# Side-chain changes in a minibinder against a bacterial chalcone isomerase domain-containing protein

Target sequence: MYKWVIRISLLVAMMLSISLRAEADKPQGERQDVWRDWPVVGQATLSWLFWDVYHSQLRSPDGQYQKQPGQEVATHPLALEIHYLRTIRREQLLEATEKQWQKLGYSAANIESWMAQLSHLFPTVEKDQRLVYLSDGQHGQLWYFPTPTDKHVRGEVIDPQMNEAFLAIWLSPRSDYPRLRNQLVGKRG

Starting minibinder, 65 residues: MKLTEAEQEEFDEFMLDLMFQYRDKGLASAGRDPSSPSGPPDLEALAEAQARIADFLAGIAERQQ

Predicted starting complex, target first:
């Protein structure tokens, strides 16, 4: 039995609802879980001596990452998801971040200020838990997932320089892990 | 050798500490490209890290007996 009579009335209401919802779904600073529907740009595993540390995925609205000369991070918005295979203590996450910023050549004054902010954002991440960093190009948010569906918003990065510097750890062309970076950005070269 | 769940956690903590101690020695699989900014692997550091891993596992094996 076809539902054509109901179809016409529901289609009109659905089209109006879709239009209004699409306009309302361009939210200001509240990017709920929409990034989960974004296609994957690329993914990579960080390993040390065949000991796997984490899996990472980069997502963007169209599944693309544009490489532009002279930019550390070329495309926004984006979501960087890290699925930890080992328990990493908050202090270890902070130490690794500070070291990577030093290697990328950021000033000591900037690093000191940014590390103070991260000390309030980073959790200890237990094995199989996830961190997600969302960036709109100016600001970022750090989300913590103790389970796949249980979201804890840790806080925001409001300094555009810090937002770019944090993502540069994974996405800079000068990354200390060039194969990891190339896999994350989808090998457009 | 078979590790209990507790022994696996102990090993994972050892490996994480070891990785951080040697993080600038080019020992990560993803960073072993000679063109990497970190450069080629430090072969003396590699041999030392492998020996420390073997010693740690040998210690676990002795406690299992």

The site on this chalcone isomerase domain-containing protein has three parts. Target residues Thr45 to Val53 supply a strand edge and a hydrophobic patch around Trp48 and Trp51. A loop and helix from Arg86 to Lys103 offer largely polar and charged side chains, and another loop enters a helix between Asp176 and Leu180. The binder lays its first helix against the tryptophans and target Gln92, pairs a short strand with target Ser47, and reaches charged groups with its loops.

Every structure and outcome here comes from computation, and no affinity has been measured. Each variant is made from and compared with the best design so far, called the incumbent, and a change is kept only when its variant takes over that role.

## The tryptophan patch and the strand edge

The change p.Met19Phe is expected to reduce affinity. In the binder's first helix, both side chains rest on target Trp48. Binder Leu46 and Ala49 gain hydrophobic contacts, while binder Phe20 leaves target Glu95. A rigid ring may adapt to this patch less easily than flexible methionine.

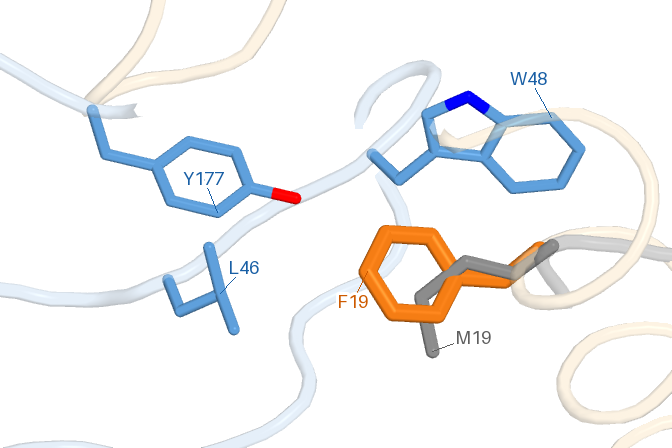
Change p.Met19Phe, with the old side chain in gray, the new one in orange, and target Leu46, Trp48 and Tyr177 in blue. Here and below, any dashes link polar atoms that lie close in one sampled model; the discussion ignores those that don't recur across predictions.

With p.Ala30Trp, predicted affinity is essentially unchanged. Alanine in the binder's strand only grazes target Ser47 and Arg179, whereas tryptophan lies against target Leu46, Tyr54, Tyr177 and Leu180. The contacts do not explain why this extra packing brings no benefit.

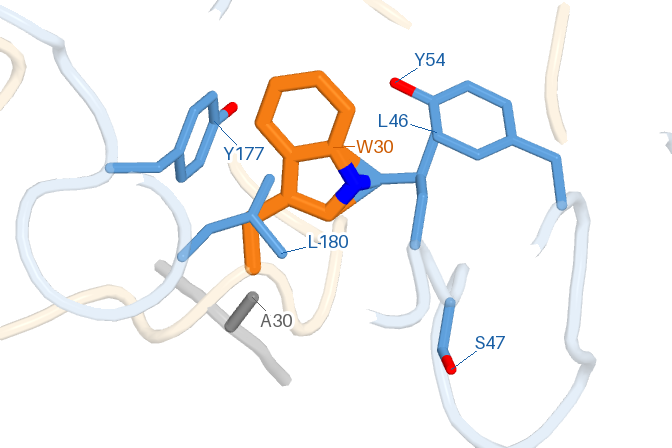
Change p.Ala30Trp with target Leu46, Ser47, Tyr54, Tyr177 and Leu180.

The p.Asp12Val variant is less likely to bind, by the model. Asp12, in the binder's first helix, touches target Trp51, hydrogen-bonds to it and forms a salt bridge with target Arg86. Valine keeps only the packing, and the binder shifts. The lost polar interactions, which valine cannot supply, are the probable cause.

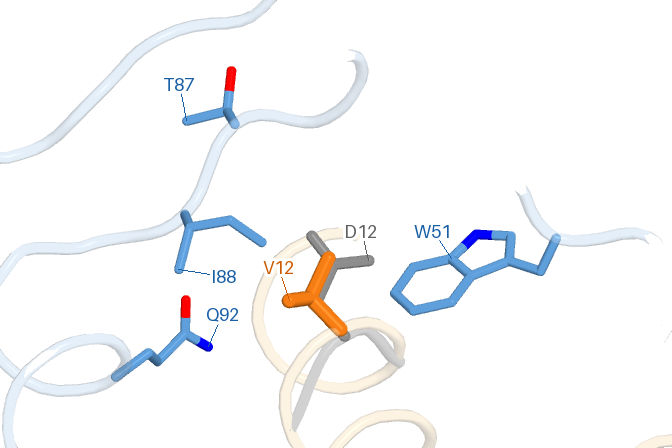
Change p.Asp12Val with target Trp51, Thr87, Ile88 and Gln92.

In the binder's second helix, p.Ala49Ile leaves expected affinity about the same. Isoleucine turns marginal contact with target Trp48 and Leu49 into packing against Trp48. The binder moves, and its Gly31 backbone gains hydrogen bonds to target Thr45 and Ser47, with no net advantage.

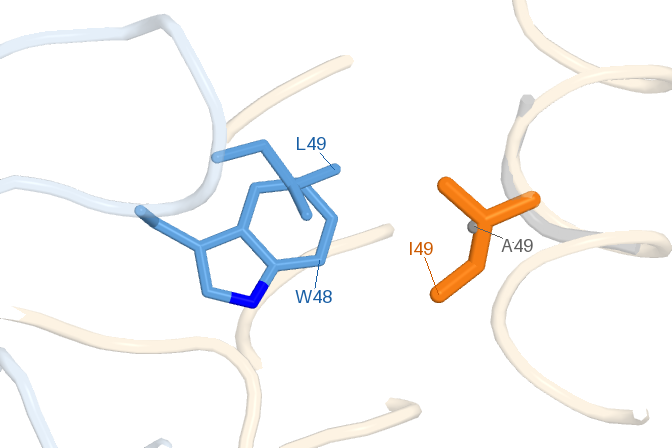
Change p.Ala49Ile beside target Trp48 and Leu49.

In the binder's strand, p.Ala30Ser is expected to enhance affinity, and this variant becomes the incumbent. Where alanine makes little contact, serine hydrogen-bonds to the backbone of target Thr45 and Ser47, while its own backbone bonds to that of target Leu180. Given the neutral result for tryptophan, satisfying the strand edge's polar groups seems more useful here than adding bulk.

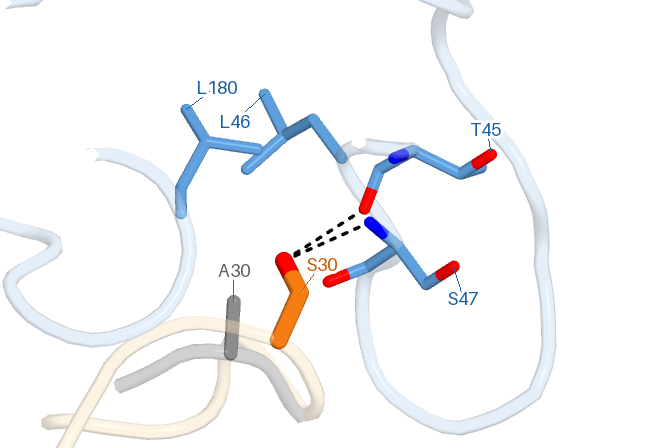
Change p.Ala30Ser with target Thr45, Leu46, Ser47 and Leu180.

Built on the Ser30 incumbent, p.Arg32Tyr is about as likely to bind, by the model. The arginine, in a binder loop, forms a salt bridge with target Asp176 but also lies near positively charged target Lys103. Tyrosine merely brushes target Arg179. Removing an attraction and a repulsion together may cancel out.

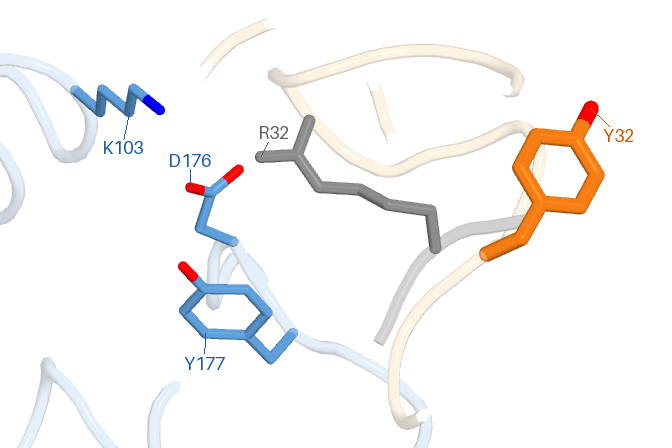
Change p.Arg32Tyr with target Lys103, Asp176 and Tyr177.

## The middle of the binder's first helix

The change p.Met15Phe is expected to reduce affinity sharply. Phenylalanine retains methionine's contacts with target Trp48 and Trp51 and also reaches target Arg86. However, binder Asp12 loses its hydrogen bond and packing with Trp51, and binder Leu16 loses contact with the same ring. The bulkier side chain probably disrupts its neighbors' fit.

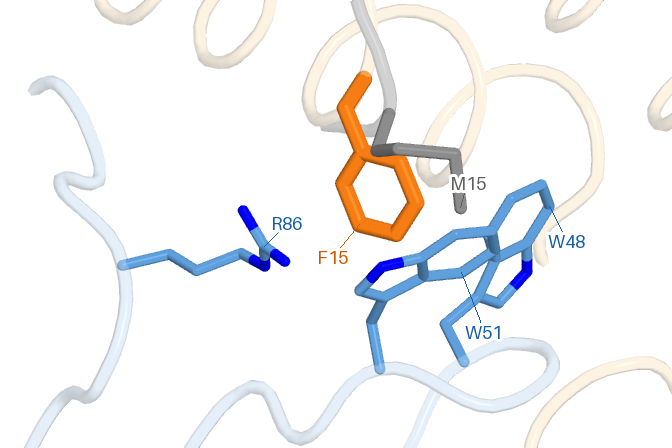
Change p.Met15Phe with target Trp48, Trp51 and Arg86.

By the model, p.Leu18Asn makes binding less likely. Leucine's packing against target Trp48 gives way to a hydrogen bond. Binder Tyr22 gains contact with that ring, but binder Met15 loses it, and backbone bonds to target Leu49 and Leu180 disappear. Nonpolar cover appears to suit Trp48 better than a polar partner at this position.

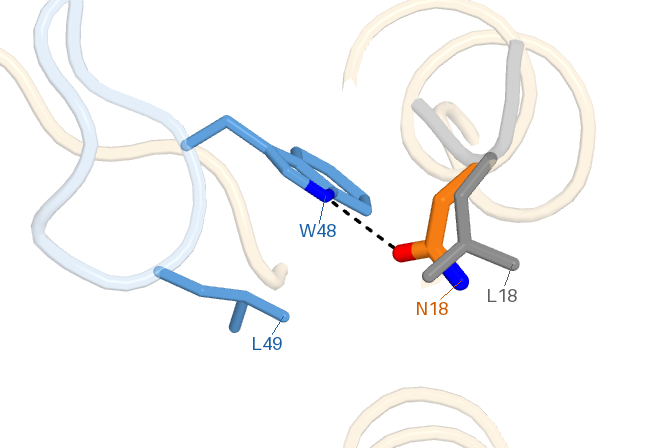
Change p.Leu18Asn beside target Trp48 and Leu49.

The p.Leu16Ala variant is more likely to bind, by the model, and becomes the incumbent. Leucine lies against target Trp51, Ile88 and Gln92, while alanine hardly reaches the target. Although some contacts elsewhere are lost, binder Asp17 gains a salt bridge to target Arg89 and a hydrogen bond to Gln92, and binder Met19 reaches Trp51. A smaller side chain may let its neighbors settle more favorably.

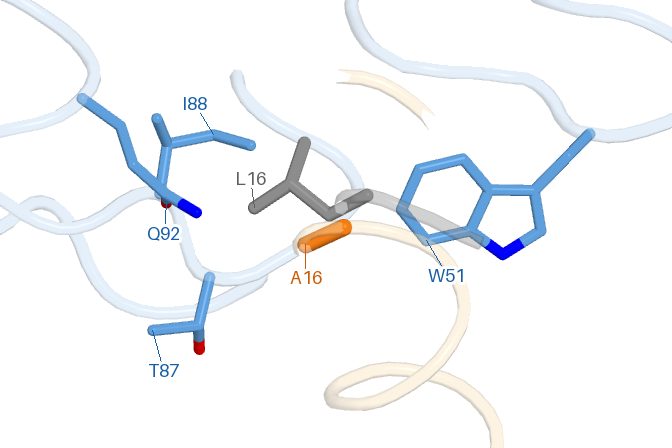
Change p.Leu16Ala with target Trp51, Thr87, Ile88 and Gln92.

## The binder's loops

Added to Ala16 and Ser30, p.Ser38Glu is expected to enhance affinity and is carried forward. Serine hydrogen-bonds to target Asp176. Glutamate instead lies along target Tyr177, Pro178 and Arg179 and hydrogen-bonds to the backbone of Arg179 and Leu180. A target helix begins here, and its free amide groups plausibly favor a carboxylate. The binder also shifts, with its Gly31 replacing Ser30 as the partner of target Thr45.

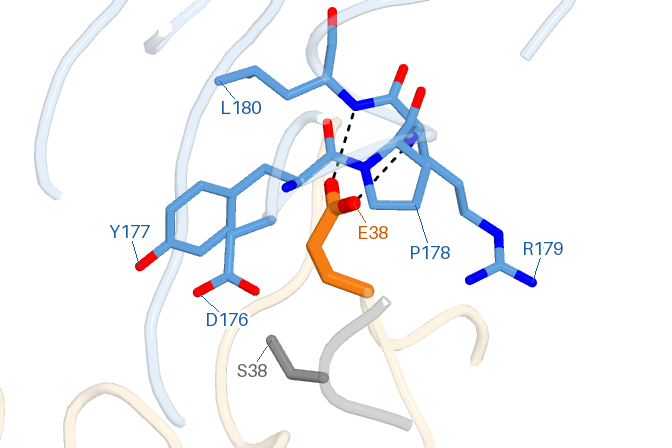
Change p.Ser38Glu with target residues Asp176 through Leu180.

Against this new incumbent, p.Pro37Tyr has no clear effect on predicted affinity. Either residue hydrogen-bonds to target Arg179 through the binder's backbone, which may be why the side chain matters little.

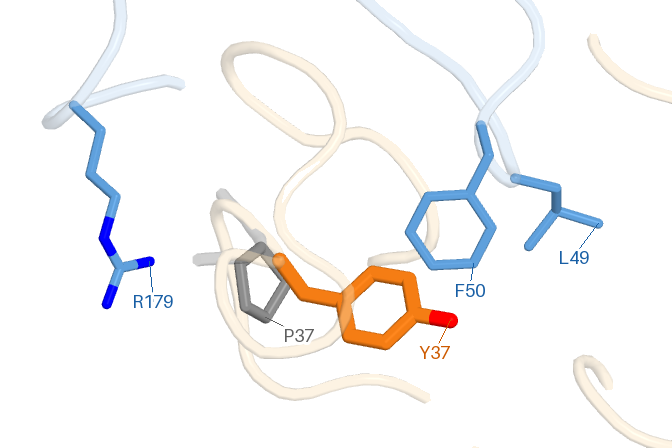
Change p.Pro37Tyr with target Leu49, Phe50 and Arg179.

The charge reversal p.Arg23Glu leaves the modelled likelihood of binding about level. Arginine rests against target Lys99, and glutamate keeps that contact while adding a salt bridge. Competition from water may limit what such a pair contributes.

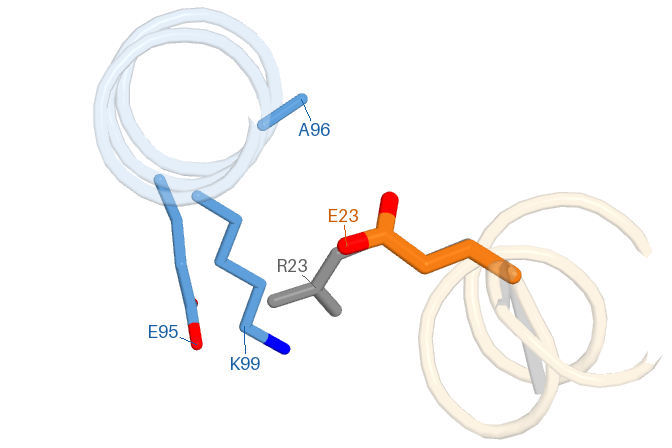
Change p.Arg23Glu with target Glu95, Ala96 and Lys99.

For p.Pro34Ser, expected affinity is much the same. Proline touches target Phe50, whereas serine has no persistent target contact, suggesting that this loop contact is dispensable.

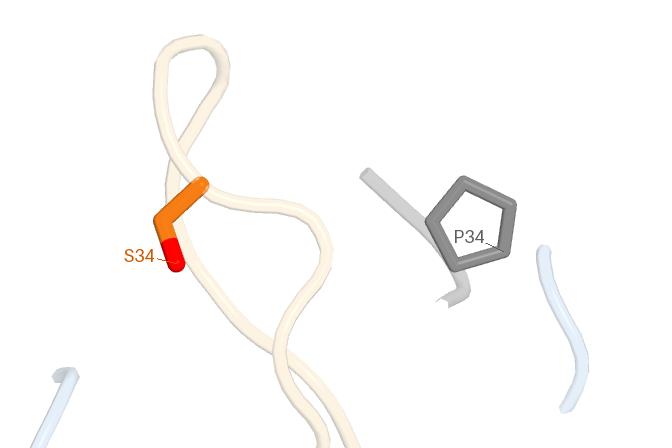
Change p.Pro34Ser, with no target residue near enough to be drawn.

The p.Arg23Asp variant is about as likely to bind as the incumbent, by the model. Aspartate exchanges arginine's packing against target Lys99 for a salt bridge. As with glutamate, a complementary charge brings no evident gain.

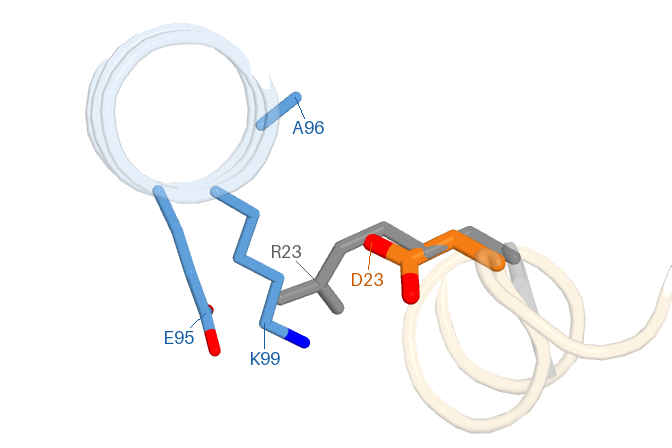
Change p.Arg23Asp with target Glu95, Ala96 and Lys99.

The change p.Glu38Asn is expected to reduce affinity. Asparagine touches target Pro178 and, like the original serine, hydrogen-bonds to target Asp176. Glutamate's bonds to the target backbone at Arg179 and Leu180 vanish, as does the bond from binder Pro37 to Arg179, although binder Asp33 gains a salt bridge there. This supports the inference that glutamate's reach and charge suit the start of the helix.

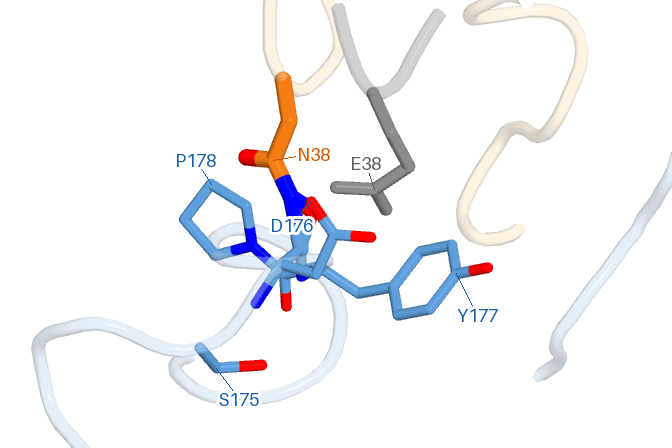
Change p.Glu38Asn with target Ser175, Asp176, Tyr177 and Pro178.

## The target surface from Thr87 to Lys99

With p.Ala16Glu, binding is less likely, by the model. Unlike alanine, glutamate presses against target Thr87 and hydrogen-bonds to its backbone. Meanwhile, hydrogen bonds from binder Asp12 to target Trp51 and from binder Asp17 to target Gln92 are lost. Both leucine and glutamate fare worse than alanine, which suggests that size matters here.

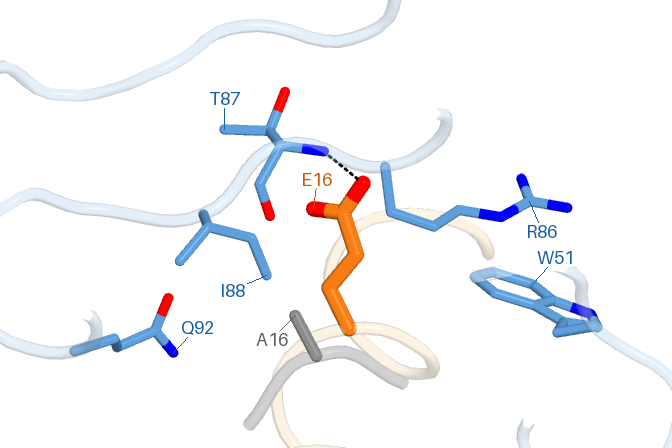
Change p.Ala16Glu with target Trp51, Arg86, Thr87, Ile88 and Gln92.

Reduced affinity is expected for p.Arg23Leu. Leucine extends arginine's contact with target Lys99 to Glu95 and Ala96, but binder Leu27 loses its packing and backbone hydrogen bond with target Leu49. Since the charged residues tried here perform alike, a hydrophobic one may draw the loop out of a useful arrangement.

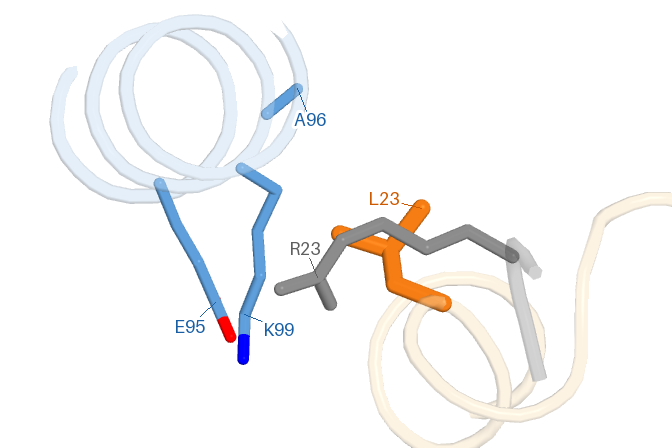
Change p.Arg23Leu with target Glu95, Ala96 and Lys99.

## The interface as a whole

The best design is p.Leu16Ala + p.Ala30Ser + p.Ser38Glu. By the model, it is far more likely to bind than the starting design, and its interface is predicted with confidence.

Final sequence: MKLTEAEQEEFDEFMADLMFQYRDKGLASSGRDPSSPEGPPDLEALAEAQARIADFLAGIAERQQ

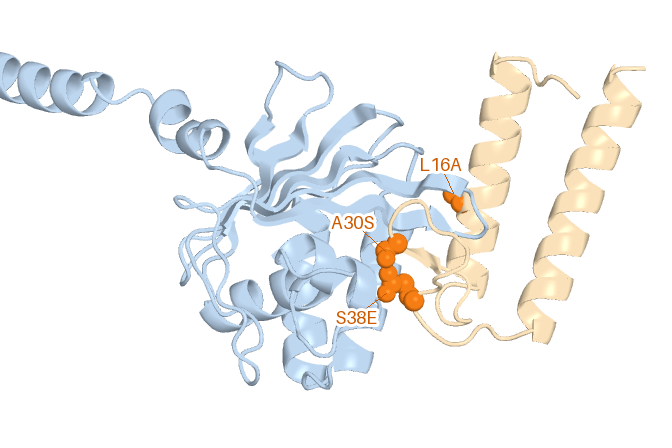
The final complex, with the target in pale blue, the binder in pale orange and the side chains that differ from the start as orange spheres.

The predictions favor a binder helix that covers target Trp48 and Trp51 with nonaromatic hydrophobic side chains, here Met15, Leu18 and Met19. Binder Asp12 adds polar links to target Trp51 and Arg86, and a small residue at binder position 16 appears to help Asp17 engage target Arg89 and Gln92. Binder Leu27, Ser29 and Gly31 pair with the target backbone. Serine is preferred at binder position 30, although in the final design it rests against target Arg179 and Leu180 without its earlier hydrogen bonds. At binder position 38, glutamate best meets the start of that target helix.

On the binder, the predictions disfavor phenylalanine at 15 or 19, valine at 12, asparagine at 18 or 38, larger residues at 16 and leucine at 23. They tolerate either charge at 23 and the changes tried at 32, 34, 37 and 49. Added contact alone is a poor guide, so each side chain is best judged together with what its neighbors gain or lose.